A protein surface that mixes exposed hydrocarbon with positive charge poses two problems for a binder. The nonpolar groups have to be covered closely enough to displace water, while the arginines and lysines around them must either stay solvated or find polar partners. The site considered here, on the HTH-type transcriptional regulator MgrA from Eubacteriales, was such a surface, and its partner was a helical minibinder of 79 residues. All structures and binding effects described here were predicted by computation, and none was measured.

The target sequence was: MESCEAIGKYIGEIHRSSCIYFGKKFKKFGIGVGQYLFLINLYKHDGITQEELAQKVKLDKGTTARAIKKLEDQGYVKRVKKENDKRAYKLEVTEKAEQIKKDVYAIMDEWENEVRKYLSEKESQQLANLLNKLSKSSLIAKEDIYE

The starting binder sequence was: MYFNDLDELFDFALAMYFKLENKEEAKKVGKIIVASIKDIKKRLNVSESEKKLARAFISFVYGDYMDDEFERDLKEALQ

Co-folded model of the target and the binder:
Amino acid sequence: MESCEAIGKYIGEIHRSSCIYFGKKFKKFGIGVGQYLFLINLYKHDGITQEELAQKVKLDKGTTARAIKKLEDQGYVKRVKKENDKRAYKLEVTEKAEQIKKDVYAIMDEWENEVRKYLSEKESQQLANLLNKLSKSSLIAKEDIYE
Amino acid sequence: MYFNDLDELFDFALAMYFKLENKEEAKKVGKIIVASIKDIKKRLNVSESEKKLARAFISFVYGDYMDDEFERDLKEALQ
């Protein structure tokens, strides 16, 4: 059986397909492929700081800041001063974001259901476990690839 | 800029999209993408399905930065 390149090819193809899907589905909300995961994390963890969000998504501060700025410009996210800390801001979803929350989750669920229909329940669990294992090890190796 | 194939171009285009700060940067990257598509087509046999995939990928990933010029240039590059 041939190498890690075969696995990487399929991961790349599936990722590109997901970018097309989410880019198309979120277009009517003005949300891009670089923003929807941040919005989803804020639905789950309303009121966290930008630094906490960057840690949750495991992305650098610059990438996180740009995504949050785009969501703020679209009216989905606002910055609020934390009550006992003048230098800290927390991120909250807006009413506009709450109004689309059900649609955002439906879009996420539709993608998951499409992927899973090609797999048995056992295969789905095995795949999720293997992908989780790879994601932990590949973060460091991926950085080396772009040198 | 040189890309071996469309897959490498897609990886570049996605990575650059996440780093864009404004429309002026997006225009510069868009020109690189269009020129790179033309170069790839000269060197490789690009199928009609691959052209459709490339059009959809760039259009929907760069959607908030797509203007009429970028859309036209992308379409022409993928003819």

At the outset, the binder's first helix ran past target Arg16, Cys19, Val33 and Gly34, and its third helix lay over target Ile20, Gly23 and Lys24. Each variant was made from the best design so far, the incumbent, and compared with it.

The first variant, Tyr62Phe, removed the hydroxyl from a third-helix residue that had no stable contact with the target. Predicted affinity was lower, and the binder could no longer be placed reliably on MgrA. The interface contacts did not explain the loss.

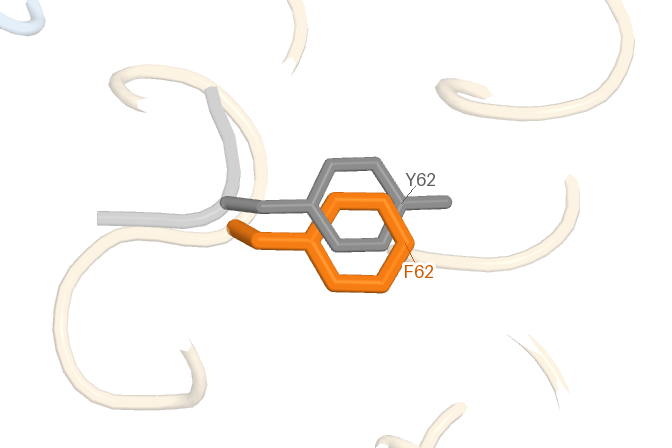
Tyr62Phe is shown with the old side chain in gray and the new one in orange; target residues, blue in close-ups, were too distant to be drawn here. Each close-up shows one of several predicted models, with close polar atoms joined by dashes; the text counts only contacts that most of the models share.

Phe10Tyr added a hydroxyl to a first-helix ring that rested against target Arg16. Predicted affinity was essentially unchanged, and the mutation was not kept. Tyrosine leaned on the same arginine, and its hydroxyl apparently added nothing useful.

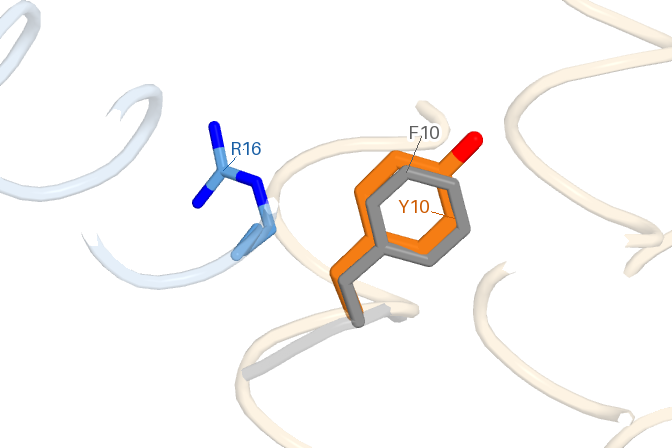
Phe10Tyr is shown beside target Arg16.

In the third helix, Phe60Met put a flexible chain in place of a ring that covered target Ile20, Gly23 and Lys24. This variant had lower predicted affinity, with no dependable model of the complex. Since methionine is also nonpolar, hydrophobicity alone seemed insufficient at this position.

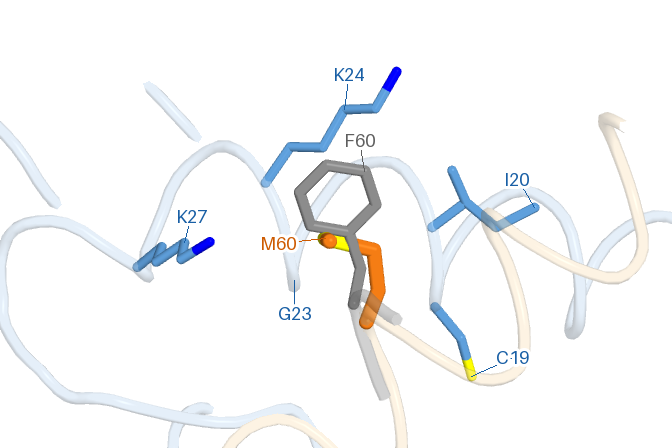
Phe60Met appears with target Cys19, Ile20, Gly23, Lys24 and Lys27.

Asp7Glu/Phe57Tyr lengthened an acid that formed a salt bridge with target Arg16 and added a hydroxyl to a ring touching target Arg16 and Ile20. Predicted affinity came out lower, and the binding mode became uncertain. A longer acid might have misaligned the salt bridge, or the hydroxyl might have been costly to bury, but the two effects could not be separated.

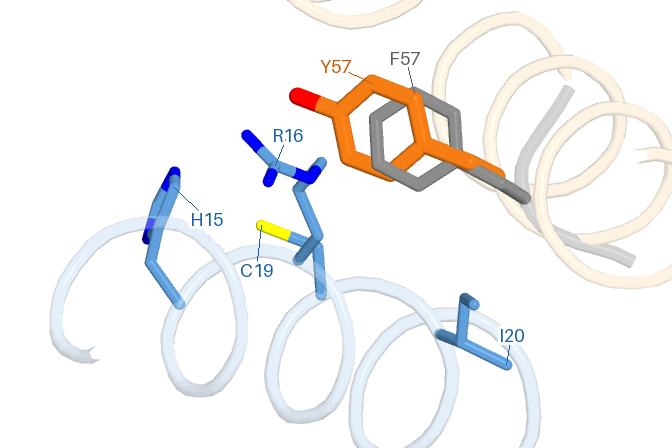
The Phe57Tyr mutation is shown among target His15, Arg16, Cys19 and Ile20.

Phe57Ala, on its own, cut that same ring against target Arg16 and Ile20 back to a methyl group. The prediction was for lower affinity, and no convincing bound arrangement emerged. Alanine was probably too small to cover the surface that phenylalanine had buried.

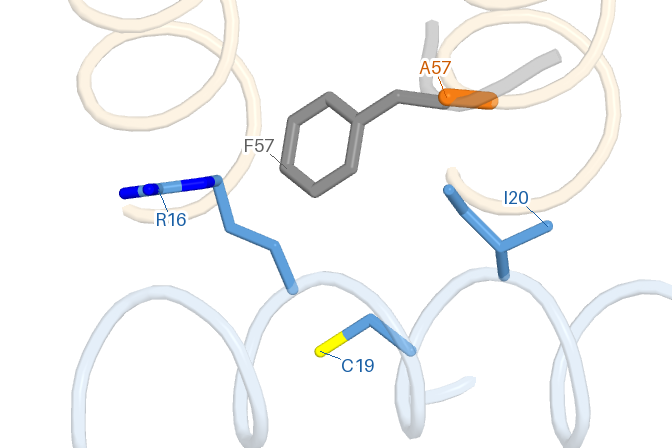
Phe57Ala is drawn with target Arg16, Cys19 and Ile20.

Phe18Lys changed a first-helix residue that lay against target Gly34 and shared a backbone hydrogen bond with target Arg66. Predicted affinity was lower, with the binder's placement unresolved. Glycine leaves the backbone exposed for a flat ring to cover, a job for which a flexible, charged lysine was probably ill suited.

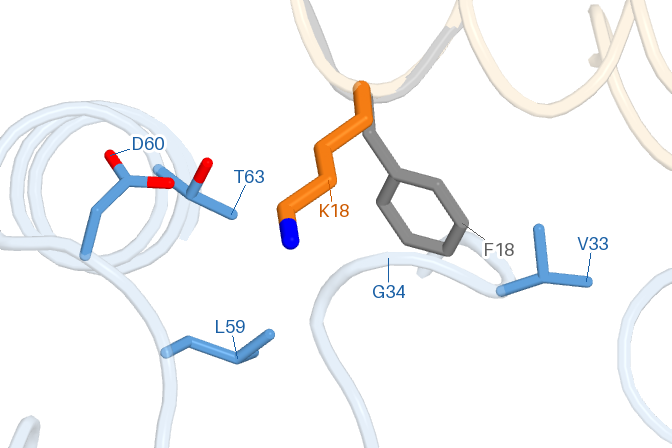
Phe18Lys, overlaid on the earlier design's pose, appears with target Val33, Gly34, Leu59, Asp60 and Thr63.

In the binder loop just beyond, Leu20Lys replaced a residue that only grazed target Arg66 and Lys70. The result was lower predicted affinity and no reliable complex. Repulsion from those basic target residues was a plausible cause.

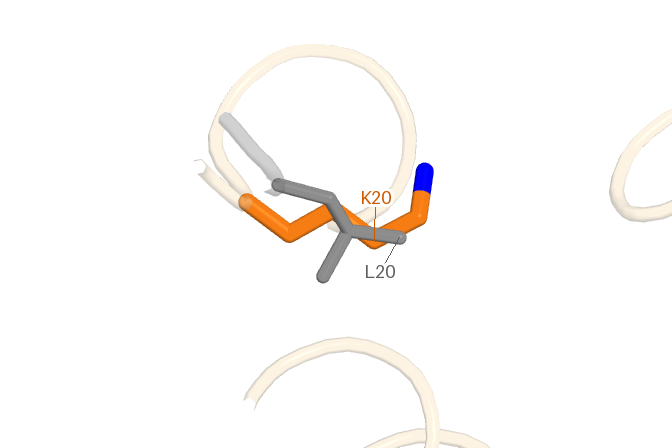
Leu20Lys is shown with no target residue near enough to draw.

Phe10Met/Leu20Ile exchanged both the ring on target Arg16 and the leucine near target Arg66 and Lys70 for other nonpolar residues. Predicted affinity stayed about level, so the starting design remained the incumbent. Methionine still lay against Arg16 and isoleucine brushed Arg66, suggesting that both were tolerated, although opposing effects could have cancelled.

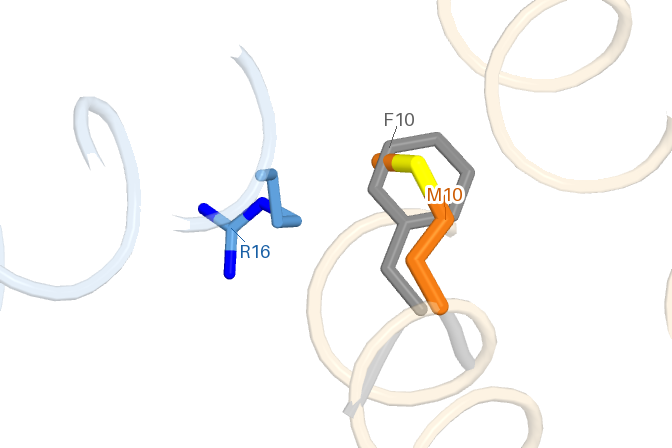
The Phe10Met mutation of this pair is drawn next to target Arg16.

Phe18Arg/Lys19Tyr replaced the ring over target Gly34 along with its neighbor, which lightly touched target Arg66. Affinity was predicted to be lower, and the complex could not be modelled with confidence. Both variants that put a cation at binder position 18 thus fared alike, though here the tyrosine may have shared the blame.

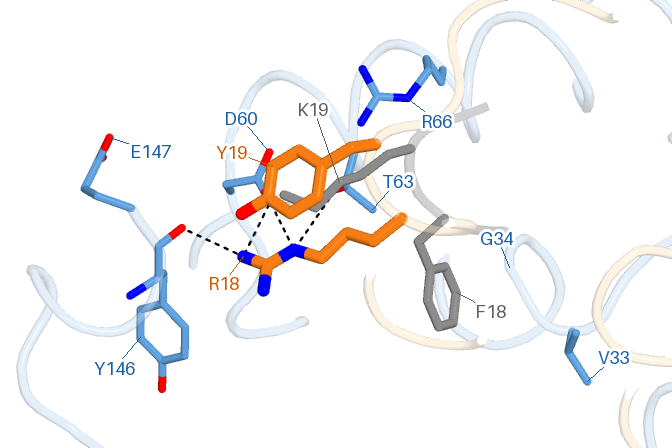
Phe18Arg/Lys19Tyr is shown with target Val33, Gly34, Asp60, Thr63, Arg66, Tyr146 and Glu147.

Leu53Phe/Phe60Glu altered two third-helix residues, a leucine that scarcely reached target Ile20 and the ring over target Ile20, Gly23 and Lys24. Predicted affinity was much higher, and this variant became the incumbent. Binder Phe53 settled against target Arg16, Ser17 and Ile20. Binder Glu60 retained the old ring's packing partners, while adding a hydrogen bond to the backbone of target Lys24 and a salt bridge with target Lys27. Elsewhere, binder Tyr17 reached target Gly34, binder Leu14 left target His15, and binder Asp7 came near the like charge of target Glu13.

The larger residue at position 53 probably filled underused space. At position 60, glutamate offered methylene groups for packing plus a charged tip, which methionine had lacked. Neither mutation was tested alone, so the credit belonged to the pair.

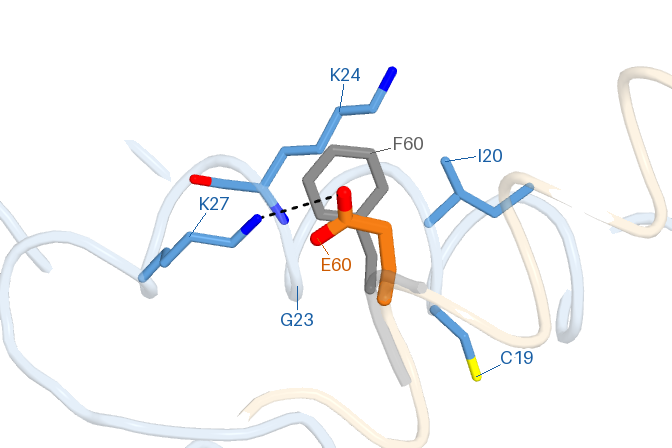
The Phe60Glu mutation appears with target Cys19, Ile20, Gly23, Lys24 and Lys27.

Phe53His/Phe57Leu then changed the two rings that together covered target Arg16, Ser17, Cys19 and Ile20. Predicted affinity was far lower than the new incumbent's. Histidine made only glancing contact with Ile20, while leucine held Arg16 and Ile20 but lost Cys19. A more polar ring and a smaller aliphatic group evidently covered this patch less fully.

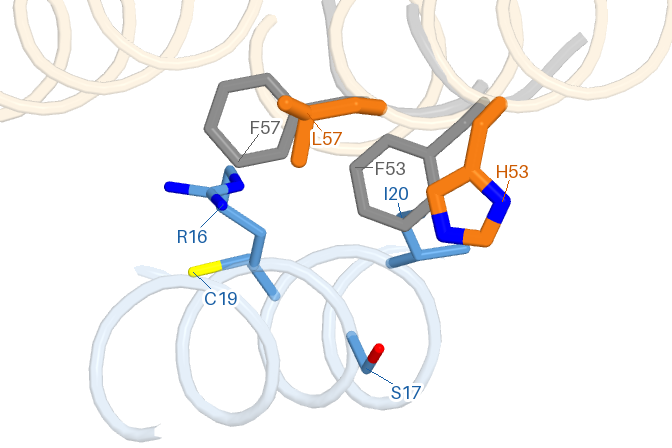
Phe53His/Phe57Leu is drawn with target Arg16, Ser17, Cys19 and Ile20.

Tyr17Trp/Phe57Asn enlarged the ring against target Val33 and Gly34 and put an amide in place of the ring on target Arg16, Cys19 and Ile20. The pair gave much lower predicted affinity and no trustworthy binding geometry. Loss of nonpolar cover would fit the other replacements of binder Phe57, although tryptophan might also have crowded the target loop.

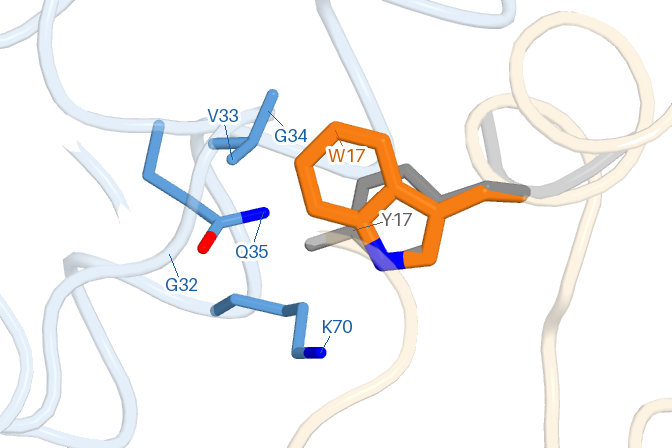
Tyr17Trp, with the variant overlaid on the earlier design's pose, is shown by target Gly32, Val33, Gly34, Gln35 and Lys70.

Gly63Asp introduced an acid at a third-helix position with no persistent target contact. Predicted affinity was higher, and the mutation joined Leu53Phe/Phe60Glu in the incumbent. The aspartate formed a salt bridge with target Lys27, and neighboring binder Asp64 gained one with target Lys70. Better charge complementarity with these lysines was the likely reason.

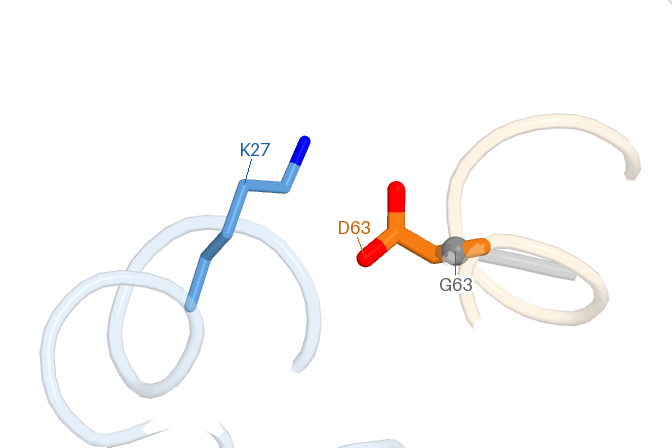
Gly63Asp is shown alongside target Lys27.

Ser59Thr added a methyl group to another third-helix residue that did not consistently touch MgrA. Predicted affinity hardly moved, and serine was retained. Threonine also stayed out of contact, so it presumably had little to contribute.

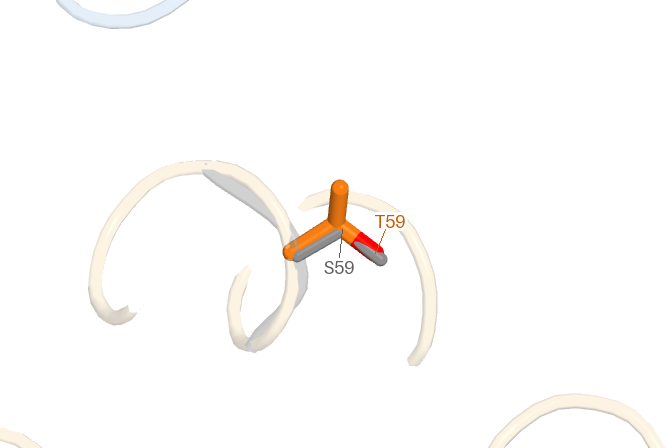
Ser59Thr appears without target residues, none being close enough to draw.

Tyr17Phe/Glu60Phe removed the hydroxyl from the ring on target Gly34 and restored phenylalanine where glutamate touched target Ile20, Gly23, Lys24 and Lys27. This combination was lower in predicted affinity. Both rings preserved the packing, but the hydrogen bond to Lys24 and the salt bridge from position 60 to Lys27 disappeared. Binder Phe18 also lost its packing against target Thr63, while binder Glu21 gained a backbone hydrogen bond with target Arg66. The result supported a role for the glutamate's polar contacts without excluding a cost from Tyr17Phe.

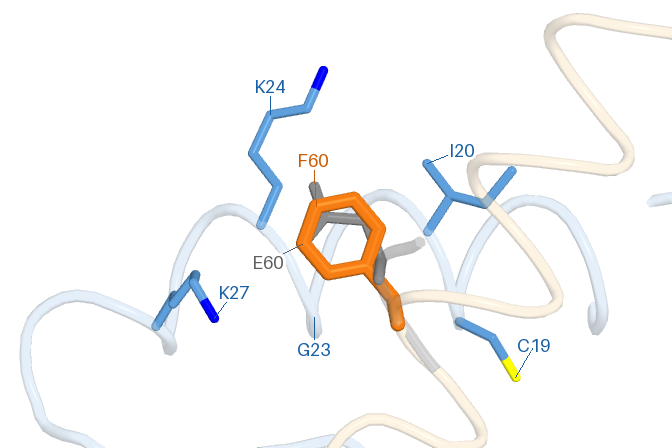
The Glu60Phe mutation is drawn with target Cys19, Ile20, Gly23, Lys24 and Lys27.

Asp7Gln/Tyr17Ala neutralized the acid that paired with target Arg16 near target Glu13, and removed the ring on target Gly34. Predicted affinity fell below the incumbent's. Glutamine hydrogen-bonded to Glu13 and still touched Arg16, but the salt bridge was gone. Alanine made no lasting contact, and binder Leu14 slipped off target Cys19. Together these losses probably outweighed any relief of charge repulsion.

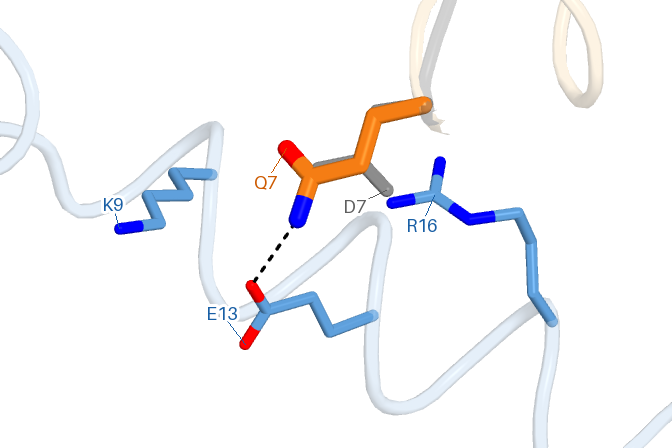
The Asp7Gln mutation is shown with target Lys9, Glu13 and Arg16.

Phe10Met, this time alone, replaced the ring resting on target Arg16. Predicted affinity was higher, and the variant became the incumbent. Methionine touched the same arginine, so the contacts offered no clear explanation, though a flexible chain may have fitted it more closely. The earlier neutral result had involved both Leu20Ile and a different incumbent, either of which could have masked a benefit.

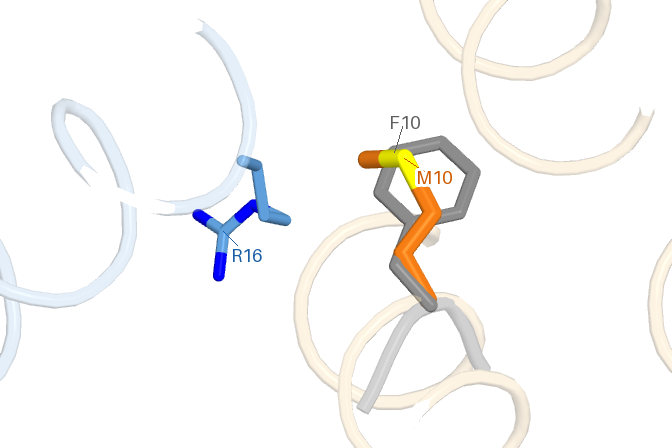
Phe10Met is shown against target Arg16.

Gly30Ser added a small side chain in the second helix, at a position without regular target contact. Predicted affinity was about the same, and glycine stayed. Serine did not engage the target either. Binder Asp63 regained a salt bridge with target Lys27 that had lapsed in the incumbent's model, while binder Asp64 lost a hydrogen bond to target Gln35, shifts that may have offset each other.

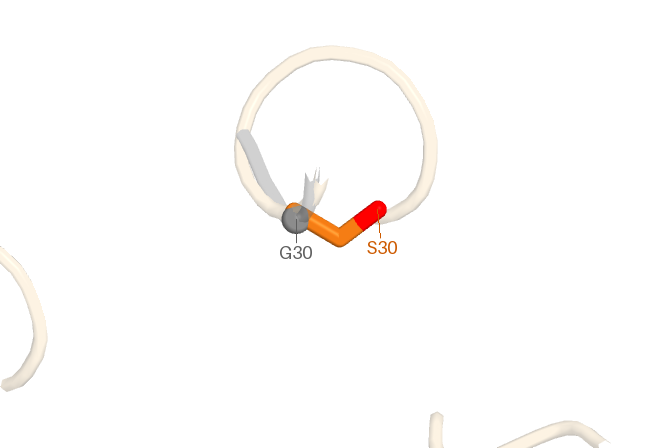
Gly30Ser is drawn with no target residue close enough to include.

Ala56Val enlarged a third-helix side chain that sat against target Ile20. The change left predicted affinity roughly where it was and was not carried forward. Valine still touched Ile20, but binder Phe53 lost contact with target Ser17, and binder Asp64 lost its hydrogen bond to target Gln35. The extra bulk seemed to be accommodated without net benefit.

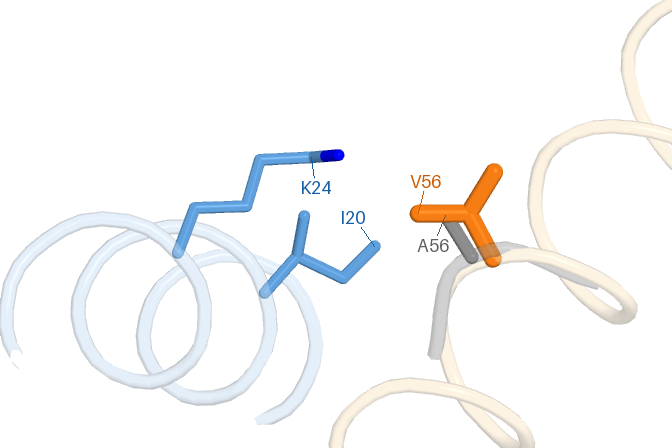
Ala56Val appears with target Ile20 and Lys24.

The best design overall was Phe10Met/Leu53Phe/Phe60Glu/Gly63Asp, which had a confidently modelled interface and much higher predicted affinity than the start.

Its sequence was: MYFNDLDELMDFALAMYFKLENKEEAKKVGKIIVASIKDIKKRLNVSESEKKFARAFISEVYDDYMDDEFERDLKEALQ

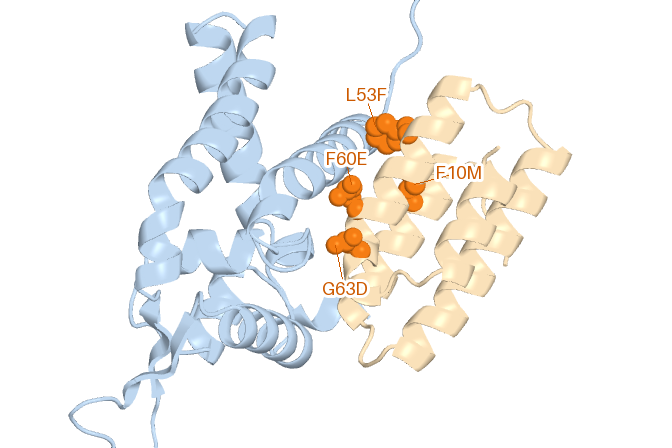
The final complex is shown with the target in pale blue, the binder in pale orange and the side chains that differ from the start as orange spheres.

Taken together, the predictions favored broad nonpolar coverage of the target helix from Arg16 to Ile20. Binder Phe53 and Phe57 supplied it, supported by Leu14 and by alanine or valine at position 56. A second patch placed binder Tyr17 and Phe18 over target Gly34, with Phe18 also reaching target Leu59 and Thr63. Around target Arg16, the favored arrangement combined salt bridges from binder Asp7 and Asp11 with packing from methionine at position 10.

Toward the target's lysines, the predictions favored acids on the third helix: binder Glu60 for target Lys27, binder Asp64 for target Lys70, and binder Asp63, although its own salt bridge did not persist in the final model. They argued against shrinking the central rings or making them more polar, against positive charge at binder positions 18 and 20, and against removing the hydroxyl of binder Tyr62 despite its lack of a stable contact. The binder they preferred covered MgrA's exposed nonpolar surface with aromatic rings and met the surrounding positive charges with carboxylates.